Researcher: The target is an SRPBCC family protein from Planctomycetota, or possibly one domain of it: MKFVSGNIEVYRDMHVSCETVWNVITDTKRWIEWGPSIIAVDCKDRYIRKGVRGRVQTALGLWVHYEITGFDEGRYWSWRIFGIHATGHRIEQQEGDKCRLIFEMPLFAAPYAVVCKTALKRIAQIVEKRDIL

The starting nanobody, numbered sequentially along its chain, is: DVQLVESGGGVVQPGGSLRLSCVASGYSVSLLLMGWYRQAPGKEREKVAHITFFGITVYADSAKGRFTISRDESKNTVYLQMNSLRPEDTAAYYCRAYSPEYSKSYWGQGTLVTVSS

A model of the two together, with the target as the first chain:
């Protein structure tokens, strides 16, 4: 965990292309696989882009509305949930054919870093996982 | 291991108010998704309200405008302020916590709210 200009950042390096990571994190059908607090997604657009709106169902069974507020294709996206700035998600190419996925959050939400680390671990399992026969 | 203890239930006249408390131990409320449920006799348990890590509050339609969920991290406690109470609000009220880290829910024992006309 580190502070970067008023934000908390957590990251994980993944032994896959950044394109692979990007395709997983922008695919709303995949969010329930890696979002620890999400059990369902209601969104007309499968893949996010700036201004996409939808709802996520929390693990407690109630729906919250979101909007994608930042979106830089192949590099970064962020969202608001009920108008509150939530997480940002950035990818950075690393040496050795690795992709660094960075989650950033506001300082007031620093305890949420634990949840973000869990999400990063799950995303790594998805993108590095081979089919099990 | 997370333990939840509710308090603040009681008997109140219609139009009255009550504040329920849910004290958590064994884990920080800042790391939990916290909410309130209720169950009236002979009915299914229903969602009332929850509060997320970012402080976003979400309410069932039956609670909107009358109930407020809040969190006090210094006391490791979540509250449900219930105003304009009606006889149909009579129920056992349960605190629930969900830990994304362990993918596990925890329930309190409940506190009884009776709104008598």
């Amino acid at each position: 965990m580190k502070f970067v200009s008023g934000n908390i950042e957590v990251y994980r390096d993944m032994h896959v292309s950044c394109e692979t990571v990007w395709n997983v994190i922008t695919d709303t059908k995949r969010w329930i696989e890696w979002g620890p607090s999400i059990i369902a997604v209601d969104c007309k657009d499968r893949y996010i882009r700036k201004g996409v709106r939808g709802r996520v169902q929390t693990a407690l069974g109630l729906w919250v509305h979101y909007e994608i507020t930042g979106f830089d294709e192949g590099r970064y996206w962020s969202w608001r949930i009920f108008g509150i700035h939530a997480t940002g998600h950035r990818i950075e190419q690393q040496e050795g054919d690795k992709c660094r996925l960075i989650f950033e959050m506001p300082l007031f939400a620093a305890p949420y870093a634990v949840v973000c680390k869990t999400a990063l671990k799950r995303i790594a399992q998805i993108v590095e996982k081979r089919d099990i026969l | 291991d997370v333990q939840l203890v509710e308090s603040g239930g009681g008997v109140v006249q219609p139009g009255g108010s009550l504040r329920l408390s849910c004290v958590a131990s064994g884990y920080s409320v800042s790391l939990l998704l916290m909410g309130w449920y209720r169950q009236a006799p002979g009915k299914e348990r229903e969602k009332v309200a929850h509060i997320t890590f970012f402080g976003i509050t979400v309410y069932a339609d039956s609670a909107k405008g009358r109930f407020t969920i809040s969190r006090d991290e210094s006391k490791n406690t979540v509250y449900l302020q219930m105003n304009s109470l009606r006889p149909e609000d009579t129920a056992a009220y349960y605190c629930r916590a969900y830990s994304p880290e362990y993918s596990k829910s925890y329930w309190g024992q409940g506190t009884l709210v009776t709104v008598s006309s």

Modeller: The structures and binding effects discussed here come from computation, and none is an experimental measurement.

Researcher: What does T52E, in the binder's CDR2, do?

Modeller: It is strongly favored by the calculation. Thr52 has no steady contact with the target, whereas Glu52 hydrogen-bonds to the target's Thr58 and lies against Thr58 and Leu62. The longer side chain probably bridges a gap and brings an acceptor to the threonine hydroxyl. Meanwhile, the binder's Lys47 replaces its Tyr37 in bonding to the backbone of the target's Leu60. This becomes the working design.

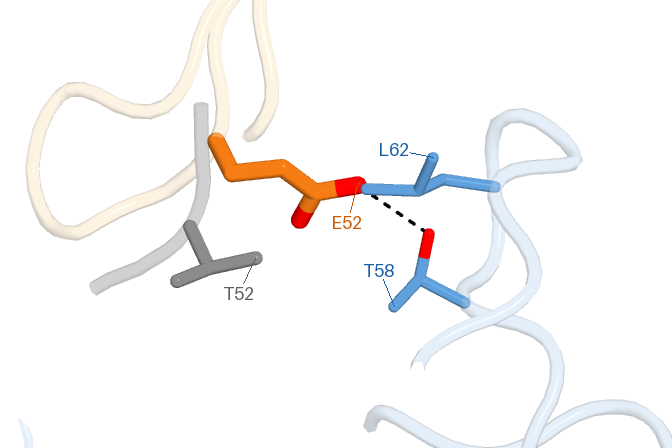
T52E near the target's Thr58 and Leu62, with the old side chain gray, the new one orange and target residues blue. Here and below, any dashes link polar atoms that lie close in one sampled model; some don't hold up in repeat predictions, and the text doesn't count them.

Researcher: How about F53P, one position along?

Modeller: That is predicted to be severely deleterious. The binder's Phe53 rests against Tyr112 on a target helix, and with proline the model cannot place the binder reliably. Losing the aromatic ring could be responsible, as could proline's restriction of the loop backbone. Phe53 stays.

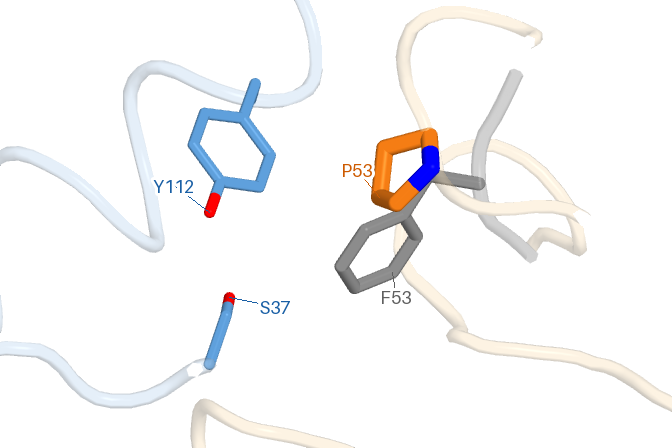
F53P with the target's Ser37 and Tyr112.

Researcher: What happens with L33F in CDR1?

Modeller: It is expected to help. Leu33 touches the target's Ala59 and Leu60, and Phe33 keeps both while also reaching Ser37. The binder's Phe53 gains a contact with the target's Pro111 too. A broad, flat ring seems to cover these neighboring target loops more fully. The working design now carries L33F/T52E.

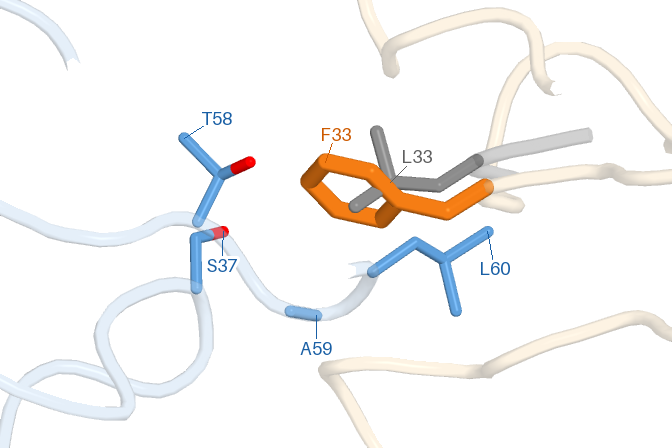
L33F beside the target's Ser37, Thr58, Ala59 and Leu60.

Researcher: And Y98A, in CDR3?

Modeller: The calculation heavily disfavors it. The binder's Tyr98 sits against the target's Ala59, and cutting it back to a methyl group leaves no dependable model of the complex. That suggests the tyrosine matters more than its modest contact implies, so it remains.

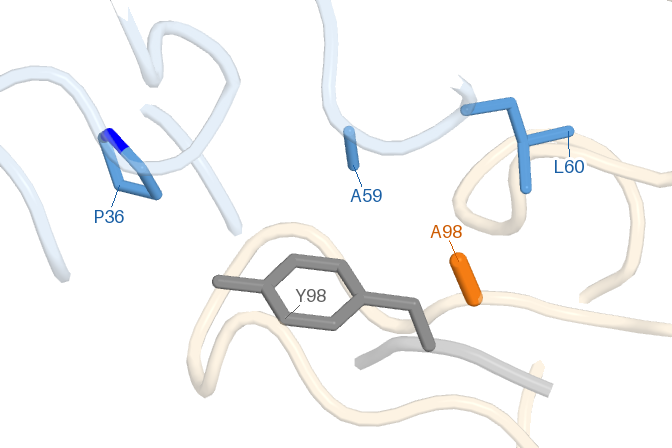
Y98A with the target's Pro36, Ala59 and Leu60.

Researcher: Where does S103P, further along CDR3, come out?

Modeller: It is expected to hurt badly. The binder's Ser103 hydrogen-bonds to Arg122 on a target helix, but proline has no hydroxyl and only grazes that arginine. The binder's Phe53 also shifts from the target's Pro111 and Val115 toward Thr58 and Ile81. The serine's bond may help hold the whole binder in position, and the swap is dropped.

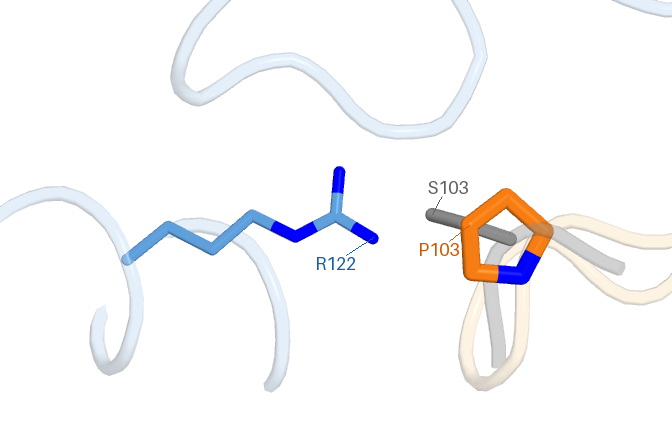
S103P next to the target's Arg122.

Researcher: What does Y98W do in the same loop?

Modeller: It is predicted to be highly deleterious. Trp98 retains the tyrosine's contact with the target's Ala59 and adds Pro36, but the binder's Phe53 loses the target's Val115. With both alanine and tryptophan faring poorly, I infer that this site suits tyrosine's particular size or its hydroxyl. The working design is unchanged.

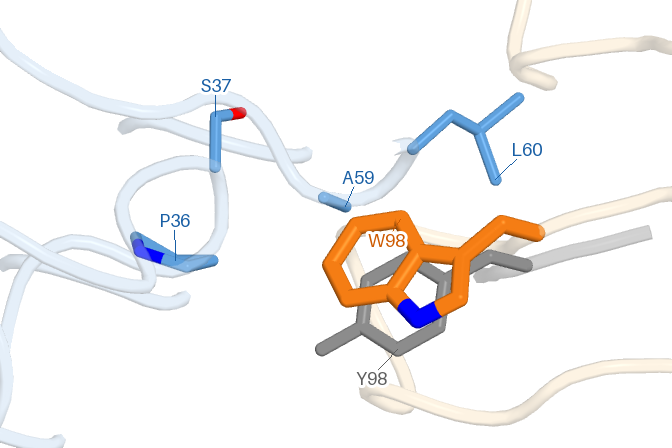
Y98W among the target's Pro36, Ser37, Ala59 and Leu60.

Researcher: How does V58L, in the binder's CDR2, fare?

Modeller: It is strongly disfavored by the calculation. The binder's Val58 touches the target's Leu62, and leucine extends to Val64 and Phe82 as well. However, the binder's Glu52 loses Leu62, and its Lys47 no longer bonds to the target's Leu60 backbone. The extra bulk may displace interactions worth more than those it adds. Valine is retained.

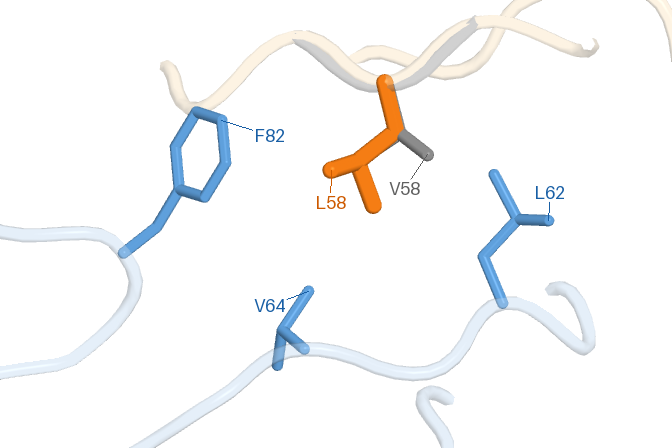
V58L with the target's Leu62, Val64 and Phe82, the old binder laid onto the new pose.

Researcher: What about E101D in CDR3?

Modeller: That swap is expected to hurt. The binder's Glu101 leans on Val114 in a target helix, while the shorter Asp101 gives this up and hydrogen-bonds to Thr118. The charge is the same, so glutamate's extra methylene may matter as a nonpolar surface against the valine. Glu101 stays.

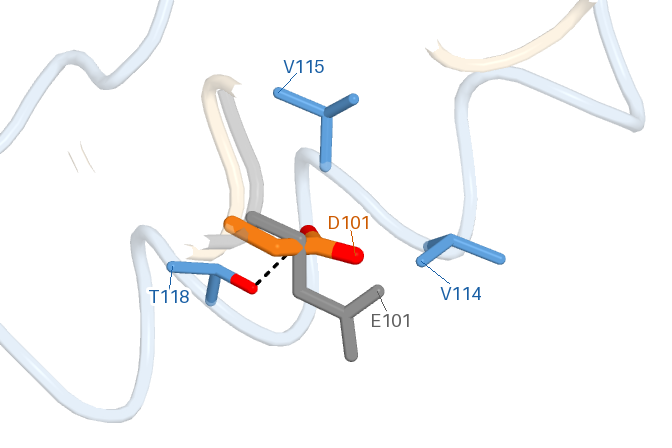
E101D alongside the target's Val114, Val115 and Thr118.

Researcher: Back in CDR1, what is the effect of F33P?

Modeller: A large deleterious effect is predicted. The binder's Phe33 spans the target's Ser37, Ala59 and Leu60, whereas proline reaches only Leu60. The binder's Pro100 also loses the target's Pro36. Coverage here follows the outcomes, with phenylalanine ahead of both leucine and proline, though proline may distort the backbone too. The working design keeps Phe33.

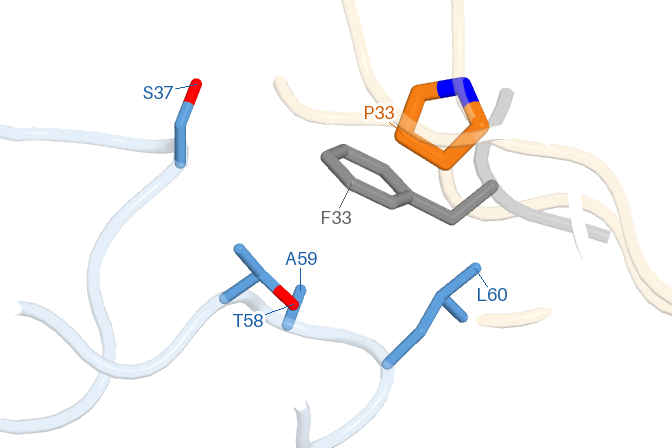
F33P beside the target's Ser37, Thr58, Ala59 and Leu60.

Researcher: What does the model make of E52D?

Modeller: The swap is heavily disfavored. The binder's Glu52 bonds to the target's Thr58 and touches Leu62, but aspartate yields no trustworthy binding arrangement. Negative charge alone appears insufficient, perhaps because a carboxylate held one carbon closer to the backbone cannot reach the threonine. Glutamate remains.

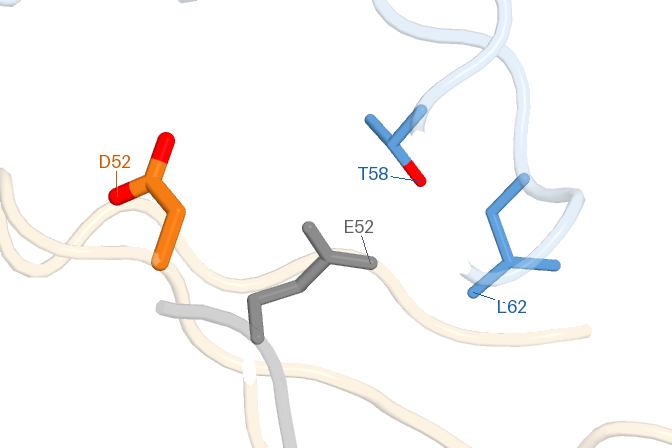
E52D with the target's Thr58 and Leu62.

Researcher: And I56V, also in CDR2?

Modeller: It is predicted to be beneficial. Isoleucine and valine both contact the target's Phe82, so the smaller side chain suffices there. The backbone of the binder's Glu101 also gains a hydrogen bond to the target's Thr118. Removing a methyl group might let the binder settle differently, but the local contacts do not explain the gain. The working design becomes L33F/T52E/I56V.

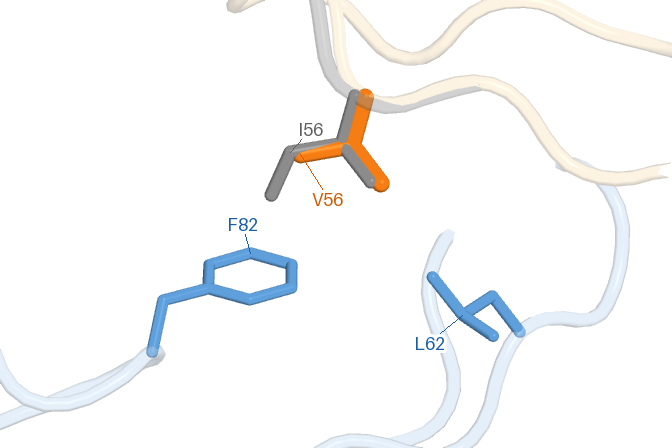
I56V near the target's Leu62 and Phe82.

Researcher: How does E52V compare with that?

Modeller: It is expected to hurt considerably. The binder's Val52 still touches the target's Thr58, but lacks glutamate's hydrogen bond and its contact with Leu62. The bond to the target's Leu60 backbone passes from the binder's Lys47 back to Tyr37, as with the original threonine. A short, branched side chain seems a poor fit, and this candidate is set aside.

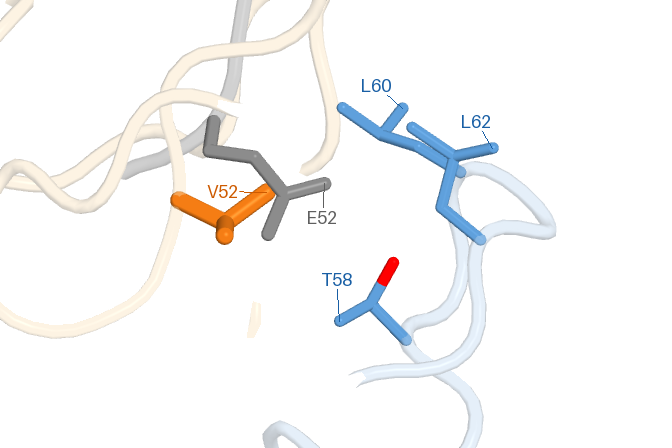
E52V with the target's Thr58, Leu60 and Leu62.

Researcher: What follows from R96Y in CDR3?

Modeller: The calculation disfavors it by a wide margin. The binder's Arg96 lies against the target's Leu60, plausibly through the nonpolar part of its long side chain. With tyrosine the binder docks differently, and Tyr96 hydrogen-bonds to the target's His15. That bond belongs to another arrangement, so it adds nothing to the existing interface. Arg96 is kept.

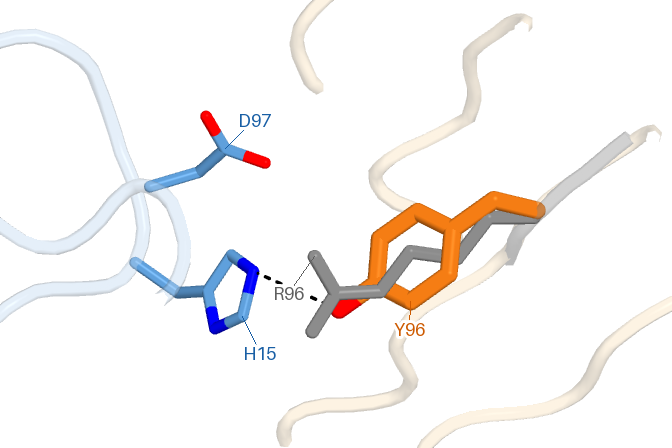
R96Y with the target's His15 and Asp97, the old binder laid onto the new pose.

Researcher: What about E52L in CDR2?

Modeller: It is predicted to be strongly deleterious. Leucine cannot make glutamate's hydrogen bond and only brushes the target's Thr58, Leu60 and Val64. As with valine, the binder's Phe33 loses the target's Ala59, and its Lys47 loses the Leu60 backbone. Taken together, threonine, aspartate, valine and leucine suggest that this position needs both length and a polar tip. Glu52 stays.

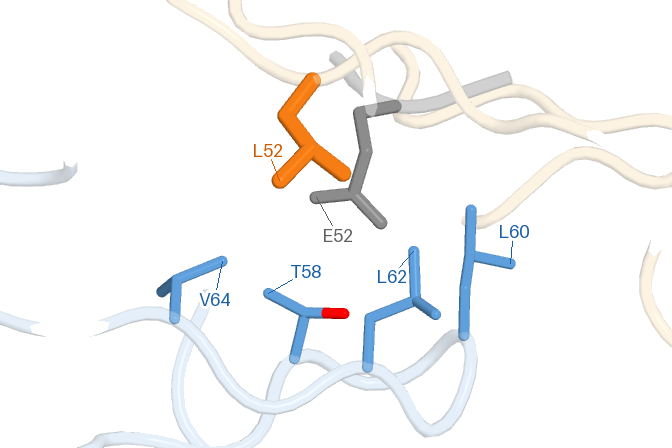
E52L among the target's Thr58, Leu60, Leu62 and Val64.

Researcher: How does P100D, in CDR3, turn out?

Modeller: It is expected to hurt greatly. The binder's Pro100 nestles against the target's Pro36 and Val115, and with aspartate no convincing complex emerges. A charge between two nonpolar residues is probably costly, and the loop may also miss proline's rigidity. The working design keeps its proline.

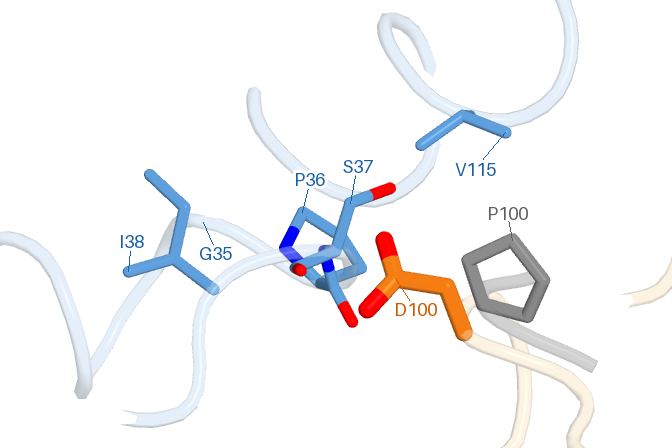
P100D with the target's Gly35, Pro36, Ser37, Ile38 and Val115, the variant laid onto the earlier design's pose.

Researcher: And R96P?

Modeller: That candidate is sharply disfavored by the calculation. Arginine contacts the target's Leu60, while proline leaves the binder's placement uncertain. Since tyrosine also fails to preserve the arrangement, arginine's length, flexibility or charge may matter, and proline could additionally disturb the base of CDR3. It is not carried forward.

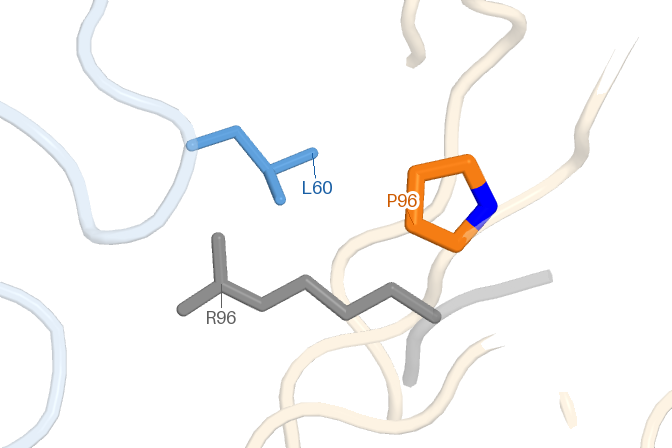
R96P next to the target's Leu60.

Researcher: Which design is best overall?

Modeller: The one carrying L33F/T52E/I56V, which is strongly favored over the start and has a confidently modelled interface. Its sequence is: DVQLVESGGGVVQPGGSLRLSCVASGYSVSLLFMGWYRQAPGKEREKVAHIEFFGVTVYADSAKGRFTISRDESKNTVYLQMNSLRPEDTAAYYCRAYSPEYSKSYWGQGTLVTVSS

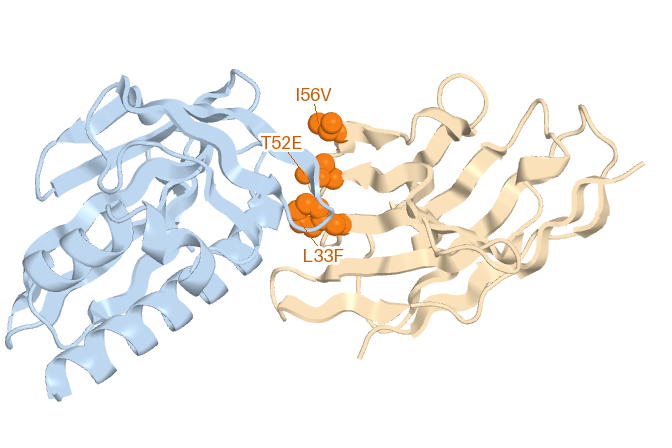
The whole final complex, with the target pale blue, the binder pale orange and side chains that differ from the start shown as orange spheres.

Researcher: What does this target want from a binder?

Modeller: The predictions favor close, largely nonpolar packing with a few well-placed hydrogen bonds. Around the target's Thr58 to Leu62, they favor glutamate at binder position 52 to reach Thr58, phenylalanine at 33 to cover Ser37, Ala59 and Leu60, and arginine at 96 against Leu60. Tyrosine is preferred at 98, where in the final model it touches the target's Ala59 and bonds to the Pro36 backbone. Compact valines suit binder positions 56 and 58, facing the target's Phe82 and Leu62 respectively.

Along the target's helical surface, the predictions favor the binder's Phe53 against Pro111, Tyr112 and Val115, its Pro100 against Val115 and the nearby loop's Pro36, its Glu101 against Val114, and its Ser103 bonding to Arg122. The binder's Leu31, Lys47, His50 and Phe54 also make contact, but their importance is untested.

In the binder, the predictions argue against new prolines at 33, 53, 96 or 103, shortening either interface glutamate, a nonpolar residue at 52, aspartate at 100, and bulkier replacements at 58, 96 or 98. An added contact is not enough to make a swap favorable, especially when established ones are lost in exchange.